Q: The target is dTDP-4-dehydrorhamnose reductase from a bacterium of the FCB group, and the design is an 88-residue minibinder.

Target sequence: MQIAICKKRILKKILILGASGFIGKSIQKELSKYYNTFGTYYTNKLFKIKNNFQYYDITSSDINKIIIRVKPNLIISCLKGPFSFQIKTHESLIEYVKKNNCRIMFISSSNVFDAFEHFPSYEYDKTLSKSRYGKFKSTIENLILKLNPAKYVIIRLPMVFGIKSHRNKEIKLLIKENKPIDVYPNTIVNINSDIILSQQINYIINKNLSGIFHLGTKDLISHFDLIKKIVGNTNIGVKFKHIYTTNNLRYLAVLPKKNCLPSHLYPSCESIINMFSLNFNIYK

Starting binder: GSKQKLEELKQGMKEYLNPEQFKILDKTISDFLASAGDSPADQRKYQLIQQAFDKQVDIMDDNDGKVTQKDFDNFISDIKAAIASADN

Predicted starting complex, target first:
């Protein structure tokens, strides 16, 4: 009967940095159903009207003022902006997390890896990206990894789809302008959707899980097959420009191995493709 | 408090609405605020009205900041439904 007090929900305040962006808004929409969410926005002034949203310019605003006002139990970082400002901001977030009853969730990327030529990347593989973006993400991961293991979650994402994603907008623009779409037949990926990703994040939060999570499909697809299926058959005459960066297959894929969620929480590539096929969306 | 927050949300919508739409929103919110207090029933109404604003912002974001008359009418209907809700 002492466990019966678990029916009283623990009020958890979740601060989502970059909550007006593609990933952040999907996470905020899902989590606001269950938790007391707070968000930041920068250029999209519509979010001024949204409850518990506040302005944040990473180059000029003081993150500590936001943290003190909210006093969050979880900080989800979906920040964008200059890499040096992001690194400094995360140093401040980590100091708050160390000293308070708070955890940090960092939205990272498959681009922390060098895209192995032989197999996809798993959670404990070395993060050896040579790109500025990959090194920047790895730098923040390394700062977070110094925390008590129970206080962090690192989410590494592959390619993520949504109706309003930059990728969908780029494809639609190229089709509208009658320009070829770049495809990479030798690049093997896994994928996710903004909606499913947000549901997986809610599960991780609800179960109070920690560590490094690779959140994407367990199956793989070539970049060319993926893009061809997203474009679909309603776009007759669409041209593809085949880009070969190497003669070998490259795996830009992050698969779960150690920190798997229940299998029913993972989509297939096909289910995501069916969700975001352009058959009905291109003519809006 | 809740009154001040709702006033701020209303004023935030002004630049996205035509004058007739804003007049309707202003009257709807002002009529509620004139009688609202701090009761649990009123706090629930504040929450439901805030949810209507959140929904409207998401619709506007999907439509590049534009407000159709149909979406505005639904927005007002949602607010009026929230105001009319009964305390359980």

Where do they meet?

A: Binder helices 1 and 3 sit against the target stretch from N44 to N51, which includes the hydrophobic L46, F47 and I49. Target lysines K25, K29, K50 and K164 add positive charge to the site. Every structure and effect here is computed rather than measured, with outcomes resting on how a model rates the interface.

Q: Binder Y16 rests against target L46 and I49. Does Y16N raise, lower or preserve predicted binding?

A: It lowers it, so the starting binder remains the working design. The variant cannot be placed reliably on the target. A small, polar asparagine probably cannot cover those hydrophobic side chains as the ring does.

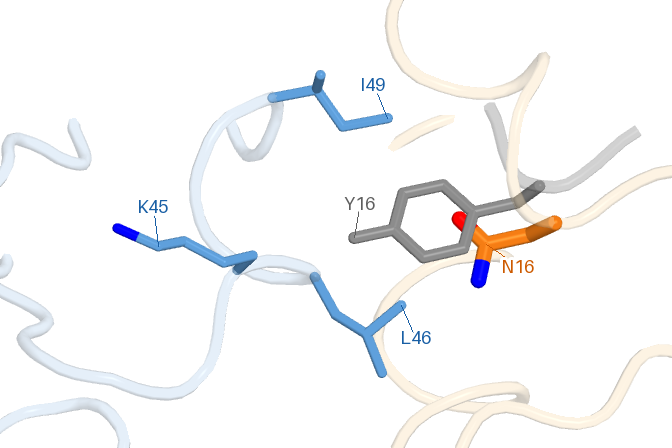
Close-up of Y16N, with the old side chain gray, the new one orange, and target K45, L46 and I49 blue. The close-ups each come from a single predicted structure, whose polar contacts are dashed; the discussion ignores those that don't recur across predictions.

Q: Binder L9, in helix 1, touches target I49. Suppose I claim that L9Q makes a better binder. Do you agree?

A: Agreed, it is predicted to bind far better, and L9Q enters the working design. Glutamine still lies against target I49 and adds a hydrogen bond to its backbone. The likely advantage is that one side chain supplies both surface contact and a directional anchor.

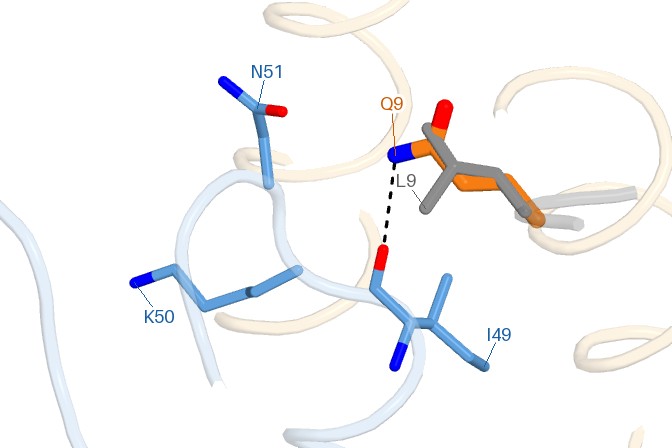
Close-up of L9Q with target I49, K50 and N51.

Q: In helix 3, binder D54 contacts target K50 and hydrogen-bonds to the backbone of target N51. How would D54N fare?

A: Likely better than the working design, and it is carried forward. Asparagine keeps both contacts and adds a hydrogen bond to the target N51 side chain. Binder Q9 now touches that residue too, and binder Q50 hydrogen-bonds to it. An amide both donates and accepts hydrogen bonds, which may suit this polar cluster.

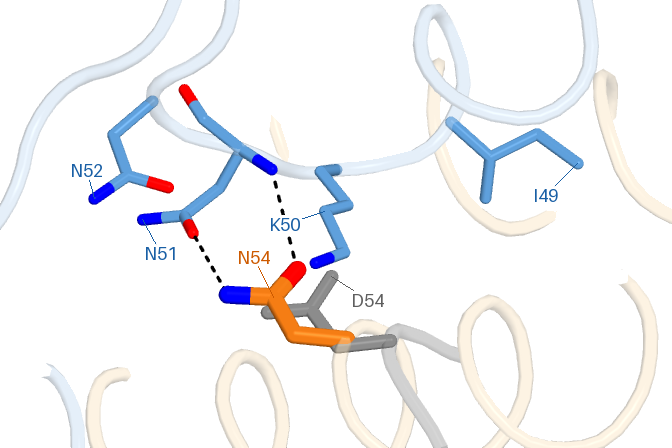
Close-up of D54N with target I49, K50, N51 and N52.

Q: So binder N54 touches target K50 and bonds to both backbone and side chain of target N51. Is it true that N54Q would impair recognition?

A: True, predicted recognition is greatly impaired, and N54 stays. Glutamine retains the contact with target K50 but loses the hydrogen bonds. Binder Q9 loses its contact with target N51, binder Q50 its hydrogen bond there, and binder D62 a salt bridge to target K29. The extra methylene probably pushes the amide out of register.

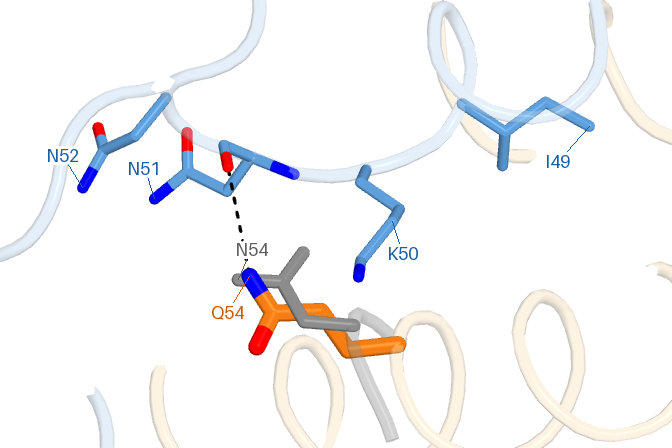
Close-up of N54Q with target I49, K50, N51 and N52.

Q: Binder Q11, in helix 1, has no lasting contact with the target. Is binding diminished in the Q11K variant?

A: No, predicted binding is about the same. Lysine finds no partner either, which may be why the added charge matters little. The swap is not kept.

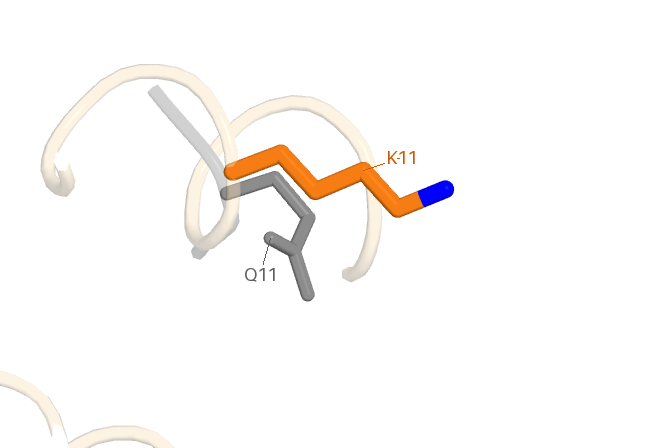
Close-up of Q11K, with no target residue near enough to draw.

Q: Binder Q43, in helix 3, also lies off the interface. If we make Q43E, do we lose affinity?

A: No, computed affinity holds roughly level. Glutamate forms no stable contact, so its charge seems too remote to benefit from the target's lysines. The working design keeps Q43.

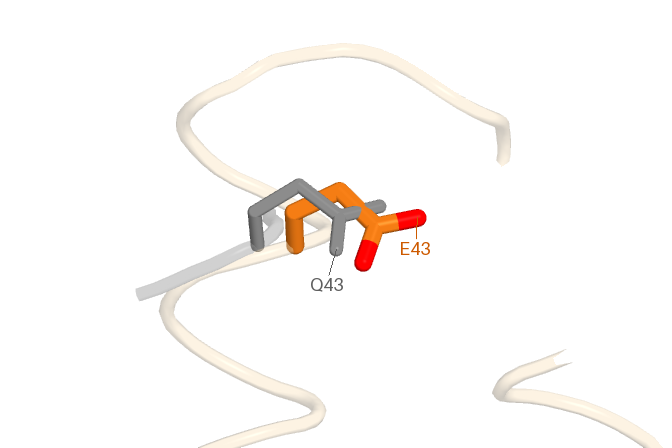
Close-up of Q43E, with no target residue within drawing range.

Q: Next door, binder R44 does not consistently touch the target. Does R44K raise, lower or preserve binding?

A: It preserves predicted binding. Lysine keeps the positive charge and likewise has no regular partner, so the interface presumably sees little difference. R44 stays.

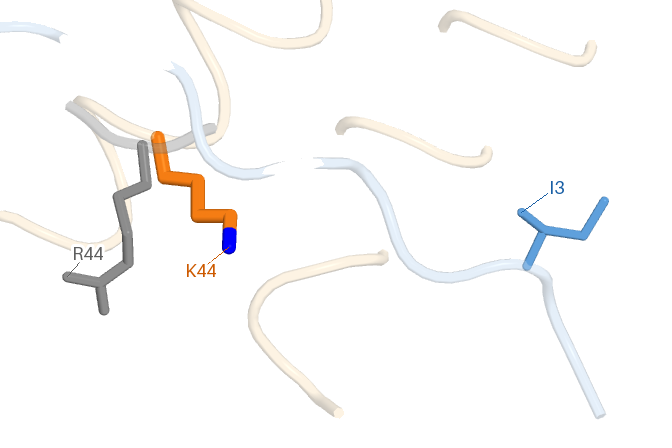
Close-up of R44K with target I3.

Q: Binder D58, in helix 3, touches target K29 and forms a salt bridge with target K50. Would you agree that D58F binds better?

A: I disagree; it is predicted to bind far worse, and D58 stays. The ring reaches target K25, K29, F47 and K50, and binder V57 gains contact with target F47. But the salt bridge to target K50 disappears, as does the one between binder D62 and target K29. Among these lysines, wider contact apparently cannot replace charge pairing.

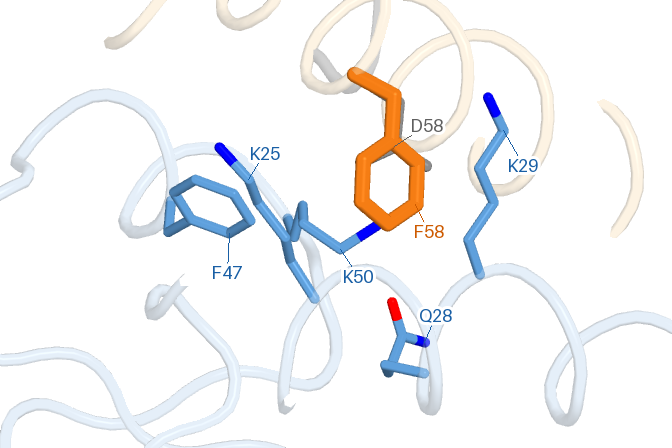
Close-up of D58F with target K25, Q28, K29, F47 and K50.

Q: Binder M13, in helix 1, leans on target I49, while binder Q51, in helix 3, has no regular partner. How would M13Q with Q51M fare?

A: Likely far worse than the working design, so neither is kept. The model finds no trustworthy arrangement for the complex. Putting a polar group at binder position 13 may spoil a hydrophobic contact, but this variant cannot separate the two swaps.

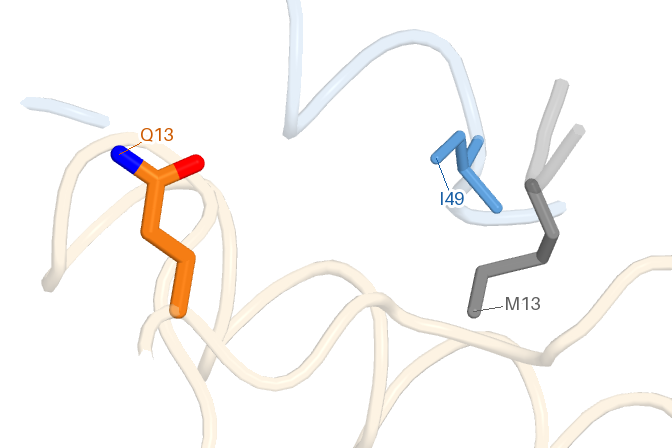
Close-up of M13Q with target I49, the variant laid onto the earlier design's pose.

Q: Binder R44 is off the interface, while binder D61, late in helix 3, forms a salt bridge with target K25, hydrogen-bonds to target N44 and touches target F47. R44Y with D61P would impair recognition: true?

A: True, severely so in the prediction, and both are dropped. The binding geometry is too uncertain to read new contacts. Proline removes the carboxylate and can distort a helix, making D61P a plausible cause, though R44Y may contribute.

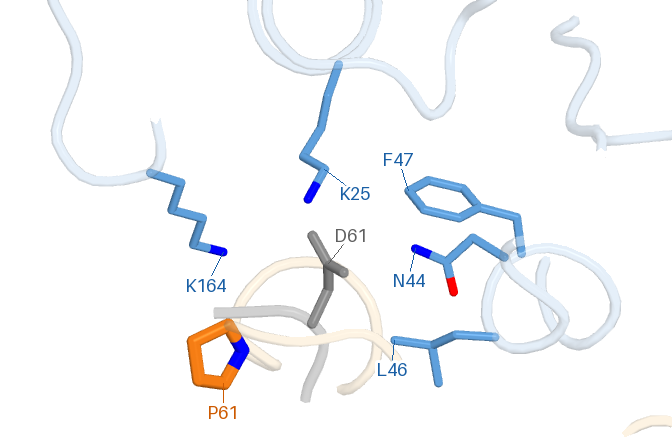
Close-up of D61P with target K25, N44, L46, F47 and K164.

Q: Back to binder M13, which lies against target I49. Is binding diminished by M13E alone?

A: Yes, predicted binding is greatly diminished, and M13 stays. No dependable placement emerges, but here the loss belongs to a single swap. A charged carboxylate is probably costly to bury against isoleucine, where methionine is well suited.

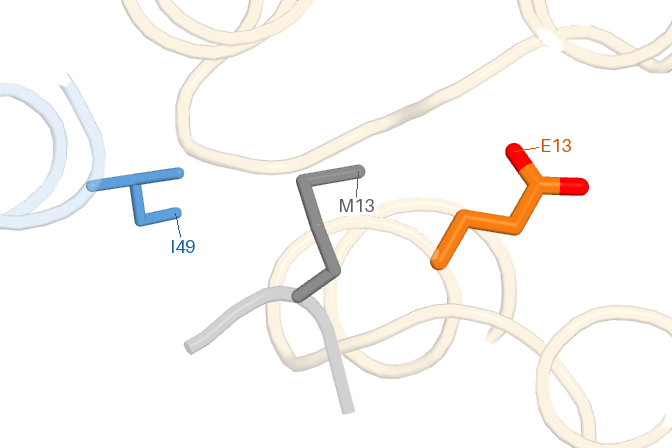
Close-up of M13E with target I49, the variant overlaid on the earlier design's pose.

Q: Binder Q51 makes no persistent target contact. If we make Q51R, do we lose affinity?

A: No, expected affinity is about unchanged. Arginine does not settle against the target either, which suggests why it is tolerated. The working design keeps Q51.

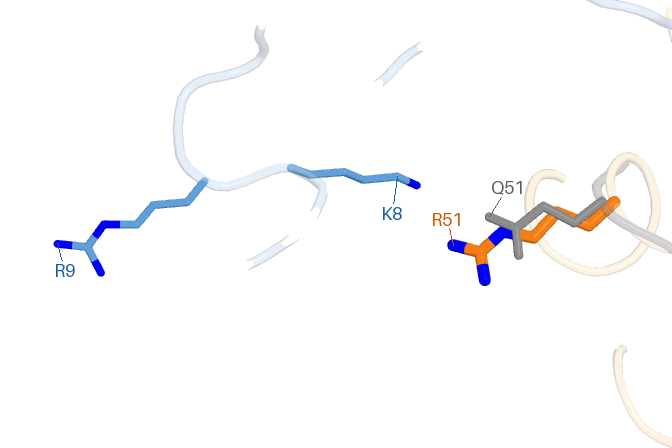
Close-up of Q51R with target K8 and R9.

Q: Binder M13 meets target I49, and binder N54 touches target K50 and hydrogen-bonds to target N51. Does M13I with N54Y raise, lower or preserve binding?

A: It lowers modelled binding, so neither is adopted. Isoleucine still meets target I49. Tyrosine touches target K50 and N52 and keeps the backbone bond to target N51, but loses the side-chain bond, while binder Q50 no longer nestles against that residue. A weakened polar cluster could explain this, as could a poorer fit of the branched isoleucine.

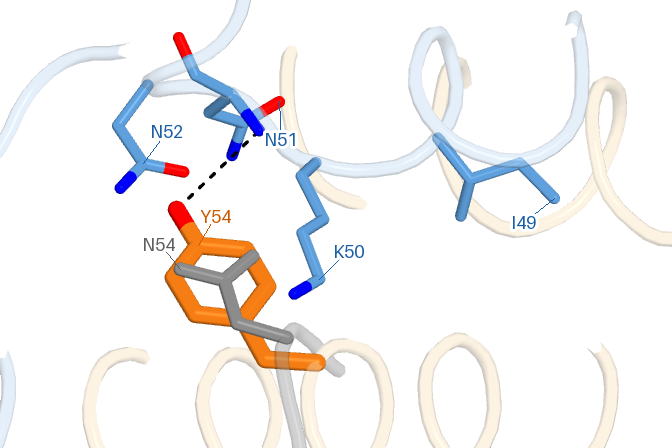
Close-up of N54Y with target I49, K50, N51 and N52.

Q: Binder V57, in helix 3, sits among target L46, I49 and K50, while binder D87, in a loop, has no stable contact. Say I claim that V57T with D87Y binds better. Agree or disagree?

A: Disagree; it is predicted to bind far worse, and both are discarded. Threonine keeps target L46 and K50 but loses I49, and binder Q9 also stops resting against that isoleucine. Binder Y87 finds no partner. A hydroxyl in the hydrophobic patch is the likelier problem, although neither swap is isolated.

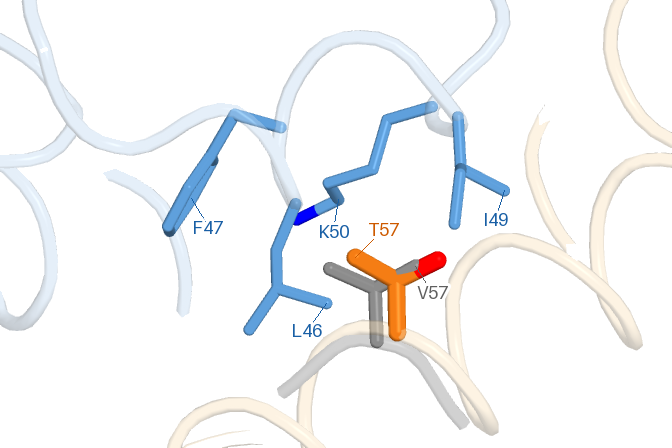
Close-up of V57T with target L46, F47, I49 and K50.

Q: Binder Q9 hydrogen-bonds to the backbone of target I49 and touches target I49 and N51. Were the binder to carry Q9A, how would it fare?

A: Likely worse than the working design, which keeps Q9. Alanine only grazes target I49. Binder F53 gains contact with that residue, but binder Y16 loses it, and binder Q50 loses its hydrogen bond to target N51. A methyl group seems to lack both the reach and the bonding ability useful here.

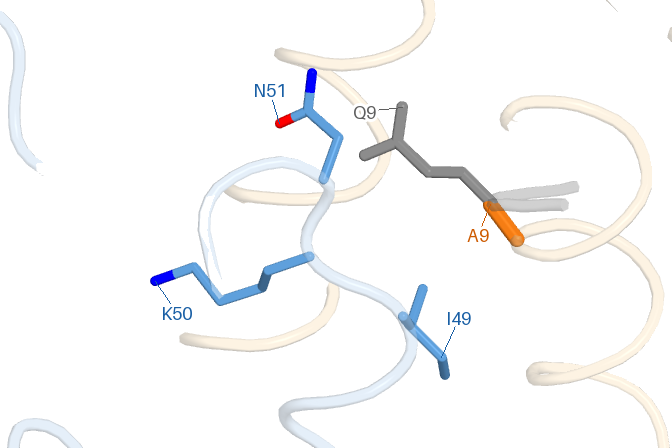
Close-up of Q9A with target I49, K50 and N51.

Q: Binder Y16 covers target L46 and I49 in the working design. Is it true that Y16E would impair recognition?

A: True, predicted recognition suffers, and Y16 stays. Glutamate reaches target L46 but no longer I49. As with asparagine, a smaller polar side chain appears to be a poor substitute for the broad aromatic face.

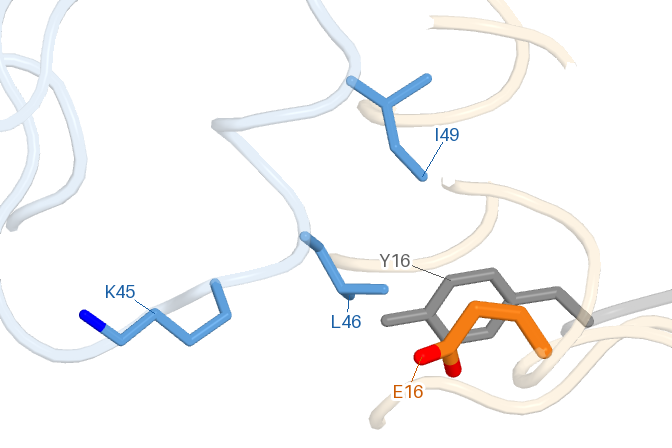
Close-up of Y16E with target K45, L46 and I49.

Q: Binder D42 and Q56, both in helix 3, have no sustained target contact. Is binding diminished by D42S with Q56M?

A: No, predicted binding is enhanced, and both join the working design. Neither new residue consistently touches the target, so the contacts do not explain the gain, and neither swap can take the credit alone.

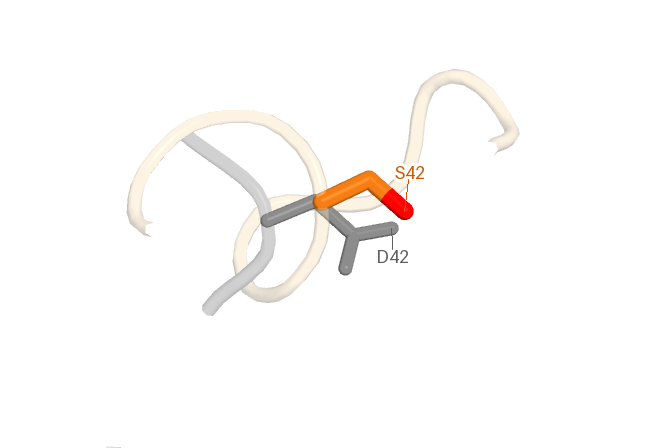
Close-up of D42S, with no target residue close enough to show.

Q: Which design is best overall?

A: The one carrying L9Q, D42S, D54N and Q56M. It is predicted to bind far better than the start, and its interface is modelled with confidence.

Final binder: GSKQKLEEQKQGMKEYLNPEQFKILDKTISDFLASAGDSPASQRKYQLIQQAFNKMVDIMDDNDGKVTQKDFDNFISDIKAAIASADN

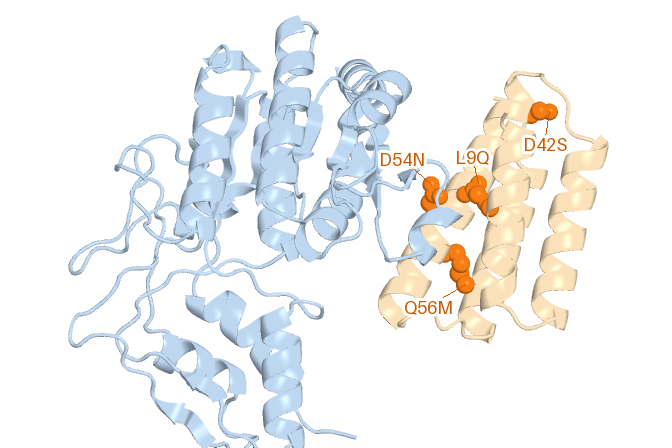
The whole final complex, with the target pale blue, the binder pale orange, and side chains that differ from the start as orange spheres.

Q: What does this target want from a binder?

A: The predictions favor hydrophobic cover for target L46 and I49, supplied by binder M13, the Y16 ring, V57 and M60. Beside it, they favor amides of the right length: binder Q9 bonding to the backbone of target I49, and binder N54, supported by Q50, bonding to target N51. Acidic side chains meet the lysines, with binder D58, D61, D62 and D64 pairing with target K50, K25, K29 and K164, respectively. The roles of binder Q50, M60, D62 and D64 rest on modelled contacts alone.

On the binder, the predictions argue against a negative charge at 13, asparagine or glutamate at 16, alanine at 9, a longer amide at 54, and trading the salt bridge at 58 for a hydrophobic ring. A polar residue at 57 and proline at 61 also look risky, though that evidence comes from paired swaps.